Engineer: The target is the histidine triad nucleotide-binding protein from Bacillota.

Target sequence: MDCLFCKIVAGEIPSKIVYEDDLILGFQDISPVAPFHTLFITKAHYANINELSHQPEELAALFAAIRKYTLHEGLADDGFRVVSNTGLRAQQSVNHVHIHVIGGRDLQWPPG

Starting minibinder: SLWDSLSPGEQRRYAPQFMLFALLHIEAHGTSDPAEMERAFAKYNSDPEDQELFREFLRRYFGQ

Modelled complex:
């Protein structure tokens, strides 16, 4: 498989892992836009959140992992943003579903 | 070039990591400008040889 995130899951590309369970991997974005900028992915390959939505256990596991991480890091109290980009106009760059968790500074509106 | 001096196995090891950096940078920063990606990469990886390899990678896969 040529998916770059699948290679991270397999350990073929190094990453700074901040969360891991049987279904989910969380790792630091290597070109961050905020003091906290992490990517949460399913270990199984789904292209985007619409594909993942057909897998309710994995979808729930993804957000449970984000909850555990943000509580542990204090982001739940401080405030954080989750972003899922789907498709070209949202600038999805890797076709493996991922949620950006962004925090540690004031975040602005509009998002794009 | 430094990139062309690498074995095919070395290129296969570097290319996924360079592509990952480029793609995540584009998604997070909204730009594919090679000069901006090179500057960001230099903050991430301080090795001058890796920086030159990344610059050459960008020319081949993102340049004109």
């Amino acid at each position: 498989m040529d998916c770059l995130f699948c290679k991270i899951v397999a350990g073929e590309i190094p990453s700074k892992i901040v969360y891991e369970d049987d279904l989910i991997l969380g790792f630091q974005d290597i070109s961050p836009v905020a003091p906290f900028h992490t990517l949460f992915i399913t270990k199984a390959h789904y292209a985007n959140i619409n594909e993942l939505s057909h897998q309710p256990e994995e979808l729930a596991a993804l957000f449970a992992a984000i909850r555990k991480y943000t509580l542990h890091e204090g982001l739940a109290d401080d405030g954080f943003r989750v972003v899922s980009n789907t498709g070209l106009r949202a600038q999805q760059s890797v076709n493996h579903v991922h949620i950006h968790v962004i925090g540690g500074r004031d975040l602005q509106w509009p998002p794009g | 070039s430094l990139w062309d001096s690498l074995s095919p196995g070395e290129q296969r090891r570097y290319a996924p990591q360079f592509m990952l950096f480029a793609l995540l940078h584009i998604e997070a920063h909204g730009t594919s400008d090679p000069a901006e990606m090179e500057r960001a990469f230099a903050k991430y990886n301080s090795d001058p040889e890796d920086q030159e390899l990344f610059r050459e990678f960008l020319r081949r896969y993102f340049g004109q």

Analyst: Every structure and outcome here is computed, so the verdicts reflect predictions and not measured binding.

Engineer: With the starting design as the baseline, what does His29Tyr do to the binder?

Analyst: The calculation strongly disfavors it. His29, on the binder's first helix, hydrogen-bonds to target Ser31, including its backbone, and rests against Val33. The mutant has no reliable placement on the target. Tyrosine is longer and lacks histidine's ring nitrogens, so it probably cannot reproduce those bonds.

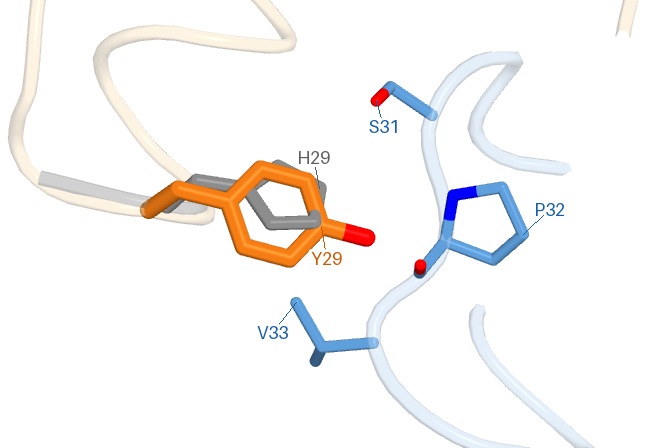
His29Tyr overlaid on the baseline pose near Ser31, Pro32 and Val33, with the old side chain gray, the new one orange and target residues blue. Dashes in these pictures mark polar contacts in a single prediction; only those that persist from model to model count as bonds in the text.

Engineer: What about Glu27Leu, on the same helix?

Analyst: Predicted affinity falls steeply. Binder Glu27 hydrogen-bonds to target Asn85, Ser93, His98 and His100, and lies against Gln92. Leucine brings a hydrocarbon side chain that can accept no hydrogen bonds into this polar pocket, which may be why the model finds no convincing complex.

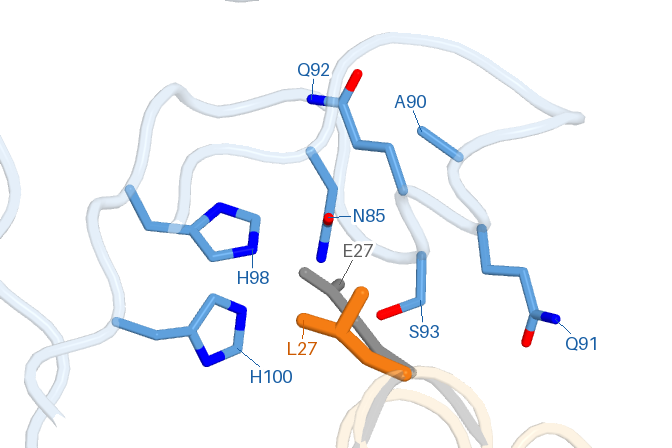
Glu27Leu overlaid on the baseline pose, with target Asn85, Ser93, His98 and His100.

Engineer: How does Leu20Gln fare?

Analyst: It ranks far lower, and its binding mode is uncertain. Binder Leu20 nestles among target Leu4, Phe5, Ile8 and Ile30, a thoroughly hydrophobic patch. Glutamine's amide would give up water there with little to bond to in return.

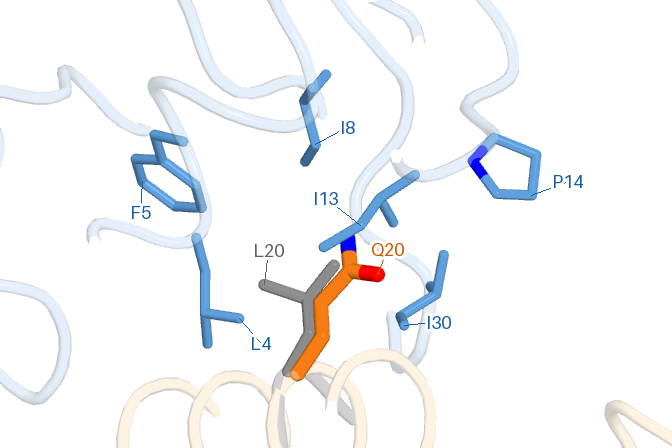
Leu20Gln beside target Leu4, Phe5, Ile8 and Ile30.

Engineer: And His25Asn?

Analyst: This mutant is much less likely to bind, by the model. Binder His25 hydrogen-bonds to target Ser31. Asparagine can form hydrogen bonds too, but it is shorter and may not reach. Without a dependable structure for the mutant, that remains an inference.

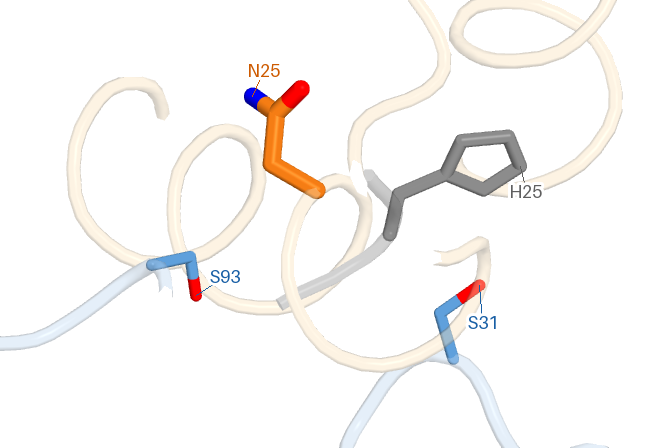
His25Asn overlaid on the baseline pose near target Ser31 and Ser93.

Engineer: What happens with Leu23Gln?

Analyst: It is predicted to be severely damaging. Binder Leu23 sits against target Ser93 and Val94, and a backbone hydrogen bond links it to Ser93. Glutamine has the same backbone, so the loss of a credible pose more likely comes from replacing the nonpolar side chain beside Val94.

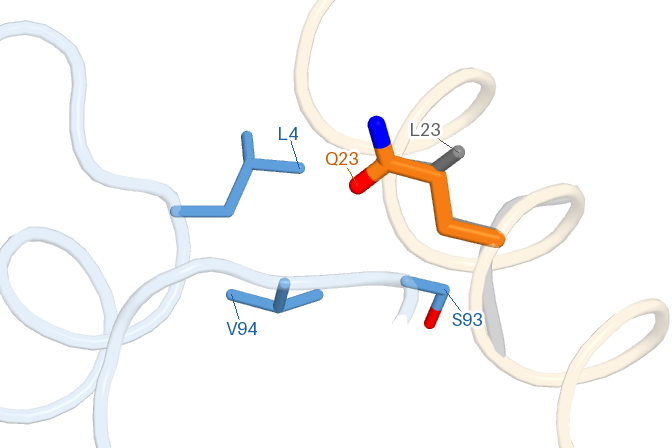
Leu23Gln overlaid on the baseline pose near target Leu4, Ser93 and Val94.

Engineer: Binder Ala28 only grazes the target. What does Ala28Leu do?

Analyst: It ranks far below the baseline. Alanine lies at the edge of target Ser31, Val33 and His37, and with leucine the model cannot settle on a complex. A branched, nonpolar side chain may fit poorly in this partly polar space. Light contact does not mean that any residue will do.

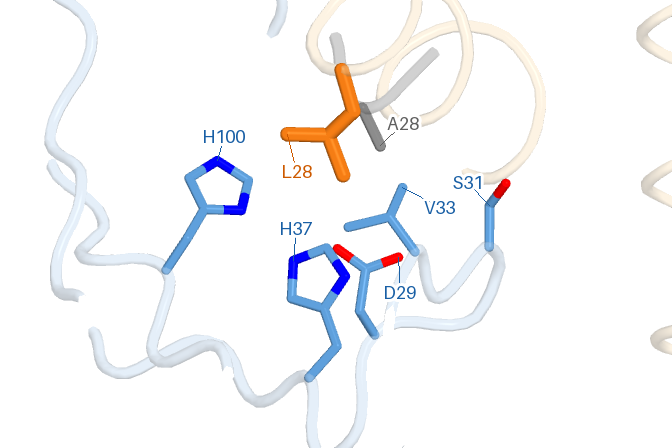
Ala28Leu among target Asp29, Ser31, Val33 and His37.

Engineer: What if the charge at binder position 27 is reversed, with Glu27Arg?

Analyst: Predicted affinity drops sharply, and no trustworthy pose emerges. Glutamate accepts hydrogen bonds, whereas arginine is a longer, positively charged donor. It seems a poor match for the arrangement of target Asn85, Ser93, His98 and His100, so polarity alone appears insufficient.

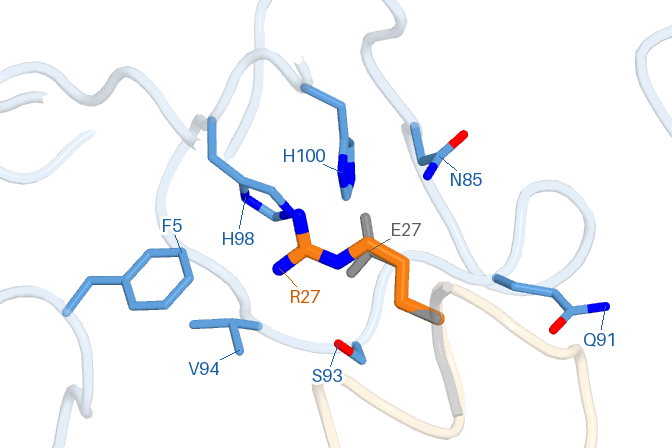
Glu27Arg overlaid on the baseline pose, with target Asn85, Ser93, His98 and His100.

Engineer: How about Leu24Ala?

Analyst: The calculation disfavors it heavily. Binder Leu24 fits against target Phe5, Ile30 and Leu39, continuing the hydrophobic surface that Leu20 covers. Alanine suits a helix, but its methyl group probably leaves that space unfilled. The mutant cannot be placed with confidence.

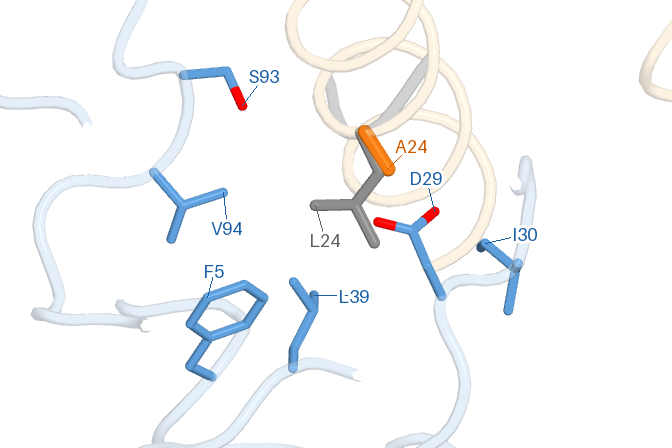
Leu24Ala overlaid on the baseline pose near target Phe5, Ile30 and Leu39.

Engineer: What does Leu23Lys give?

Analyst: A mutant that is far less likely to bind, by the model, again with no clear pose. Lysine has a hydrocarbon stem but puts a charged tip where binder Leu23 meets target Ser93 and Val94. Together with the glutamine result, this suggests that the spot prefers a nonpolar side chain.

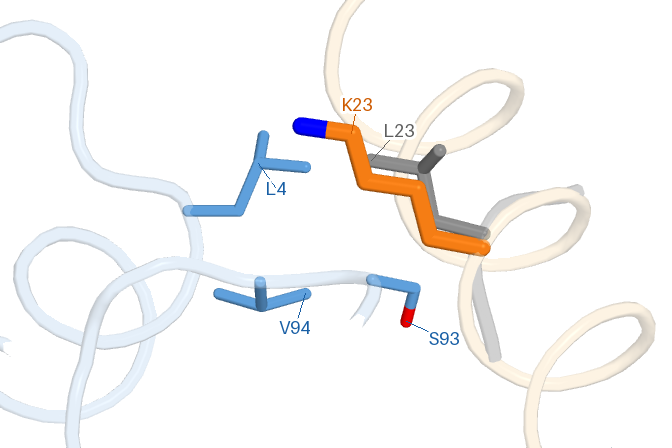
Leu23Lys overlaid on the baseline pose near target Leu4, Ser93 and Val94.

Engineer: And Pro16Asp?

Analyst: It is predicted to be advantageous. Pro16, earlier in the binder's first helix, contacts only target Ile13. Aspartate keeps that contact, reaches Leu4 and Lys7, and forms a salt bridge with Lys7. Pairing opposite charges at the rim of the hydrophobic patch plausibly explains the gain. This mutant becomes the baseline.

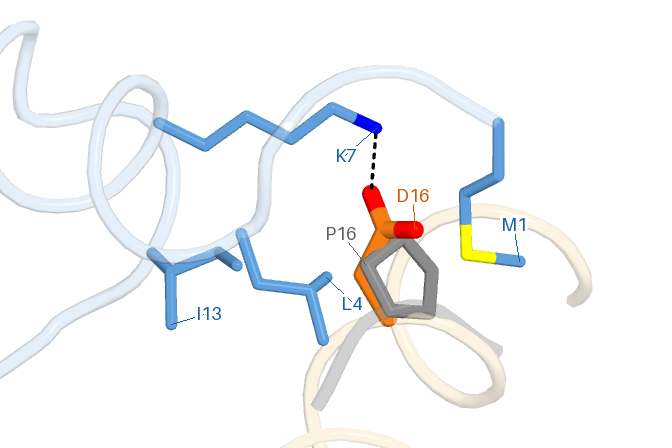
Pro16Asp with target Leu4, Lys7 and Ile13.

Engineer: With Asp16 in place, what does Glu27Ala do?

Analyst: It ranks much lower. In this baseline, binder Glu27 still bonds to target Asn85, Ser93, His98 and His100, and lies along Gln91 and Gln92. Alanine removes the carboxylate, and the predicted complex becomes unreliable. Since alanine is too small to crowd the pocket, the missing interactions are the likely cause.

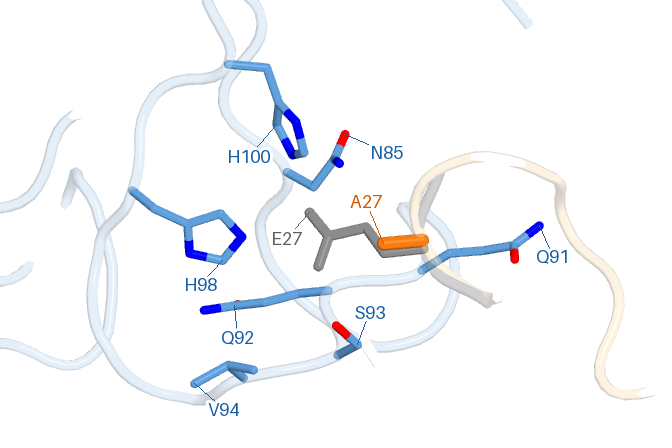
Glu27Ala overlaid on the baseline pose, with target Asn85, Gln91, Ser93, His98 and His100.

Engineer: And Glu27Gln?

Analyst: That too is strongly disfavored by the calculation, with no well-defined pose. Glutamine has nearly glutamate's shape, but loses the charge and swaps an accepting oxygen for a donating amide nitrogen. Taken with leucine, arginine and alanine, it suggests that the pocket around target His98 and His100 wants the carboxylate itself.

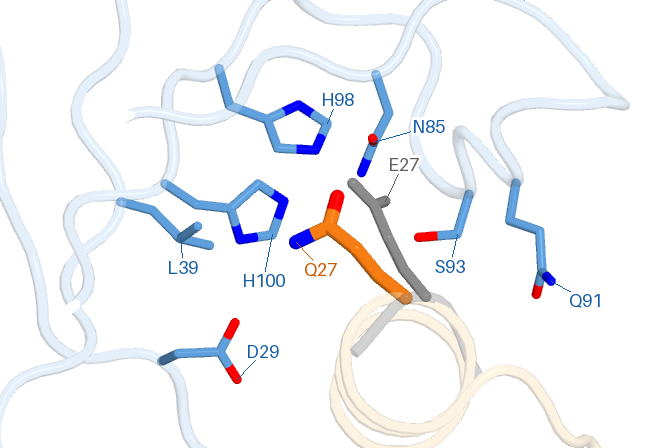
Glu27Gln overlaid on the baseline pose, with target Asn85, Ser93, His98 and His100.

Engineer: What comes of Leu20Gly?

Analyst: Predicted affinity falls a long way, and the binder's position becomes doubtful. Glycine leaves no side chain to cover target Leu4, Phe5, Ile8 and Ile30, and may also loosen the helix. Both glycine and glutamine take away leucine's hydrophobic packing, which is the simplest shared explanation.

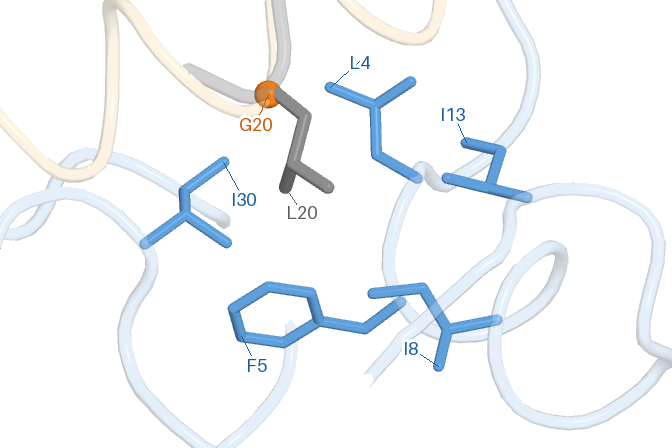
Leu20Gly overlaid on the baseline pose near target Leu4, Phe5, Ile8 and Ile30.

Engineer: How does Ala28Asn compare with the baseline?

Analyst: The calculation favors it. Where alanine only skims the surface, binder Asn28 hydrogen-bonds to target Asp29 and the backbone of Ser31, and leans on His37. Some packing disappears elsewhere: binder His25 on target Ser31, Glu27 on Gln92, and His29 on Val33. The new bonds apparently outweigh this. Leucine is of similar size but cannot make them, so the benefit seems to come from polarity. The baseline now carries Asp16 and Asn28.

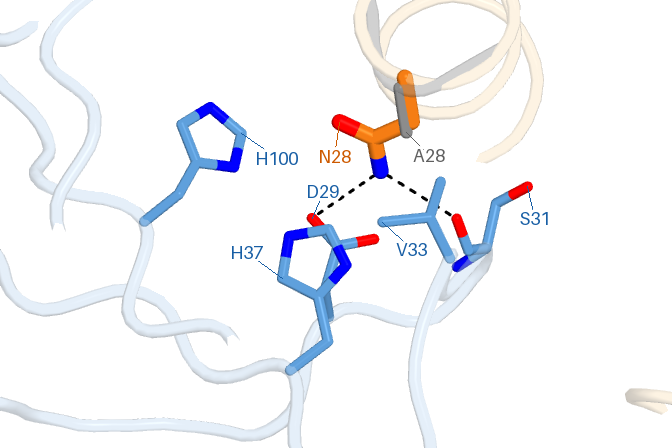
Ala28Asn among target Asp29, Ser31, Val33 and His37.

Engineer: What does Leu24Ala do in this background?

Analyst: It ranks lower, though by less than before. Binder Leu24 here presses on target Ile30 and Leu39, while alanine only brushes Asp29, Ile30, Ser31 and Ser93. Its neighbors lose contacts too: binder Phe21 no longer rests on target Ser31, His25 loses its hydrogen bond to that serine, and Asn28 comes away from His37. The leucine seems to help seat this whole stretch of helix, and it stays.

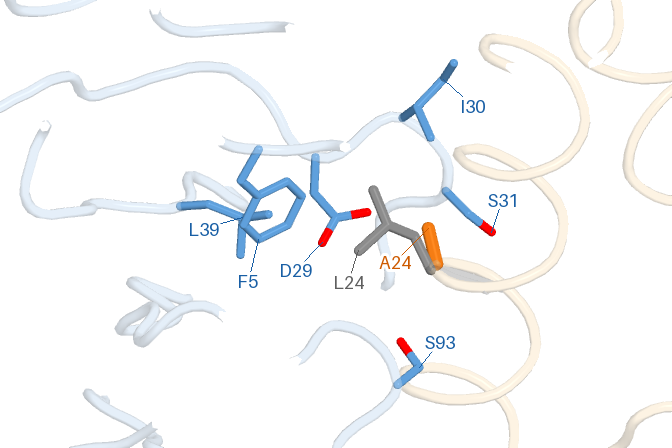
Leu24Ala with target Asp29, Ile30, Ser31 and Leu39.

Engineer: What about Phe21Met?

Analyst: Predicted affinity falls. Methionine touches target Ile30 and Ser31, just as binder Phe21 does, so the local contacts do not explain the result. Elsewhere, binder Leu23 loses its packing against target Ser93, and Tyr44, on the binder's second helix, trades target Ile30 for Pro32. The rigid ring may hold its surroundings better than a flexible chain does. Phe21 is kept.

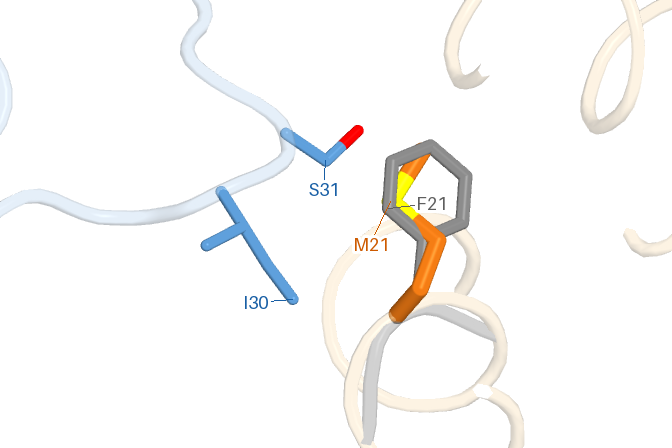
Phe21Met beside target Ile30 and Ser31.

Engineer: Which design comes out best overall?

Analyst: The one combining Pro16Asp and Ala28Asn. It ranks far above the starting design, and its interface is predicted with confidence.

Final sequence: SLWDSLSPGEQRRYADQFMLFALLHIENHGTSDPAEMERAFAKYNSDPEDQELFREFLRRYFGQ

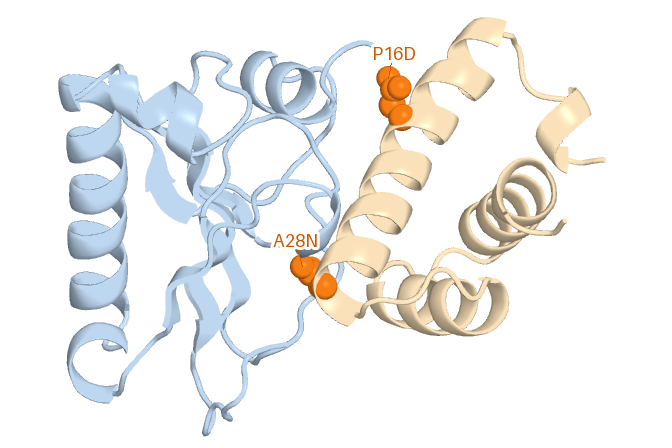
The final complex, with the target pale blue, the binder pale orange and the side chains that differ from the start as orange spheres.

Engineer: So what does this target want from a binder?

Analyst: The predictions favor a helix that pairs hydrophobic packing with precisely placed polar groups. Leucines at binder positions 20 and 24 cover the patch formed by target Leu4, Phe5, Ile8, Ile30 and Leu39. Binder Leu23 meets target Val94, and phenylalanine is preferred to methionine at position 21, against target Ile30.

On the polar side, the model favors glutamate at binder position 27, facing target Asn85, Ser93, His98 and His100, and histidines at 25 and 29 for target Ser31. It also rewards aspartate at 16, opposite target Lys7, and asparagine at 28, bonding to target Asp29 and the Ser31 backbone.

The predictions argue against polar side chains at binder positions 20 and 23, tiny ones at 20 and 24, and leucine at 28. They also disfavor asparagine at 25, tyrosine at 29 and every tested replacement for Glu27, even glutamine. Both predicted gains come from giving a lightly engaged position a side chain that complements a nearby polar group on the target.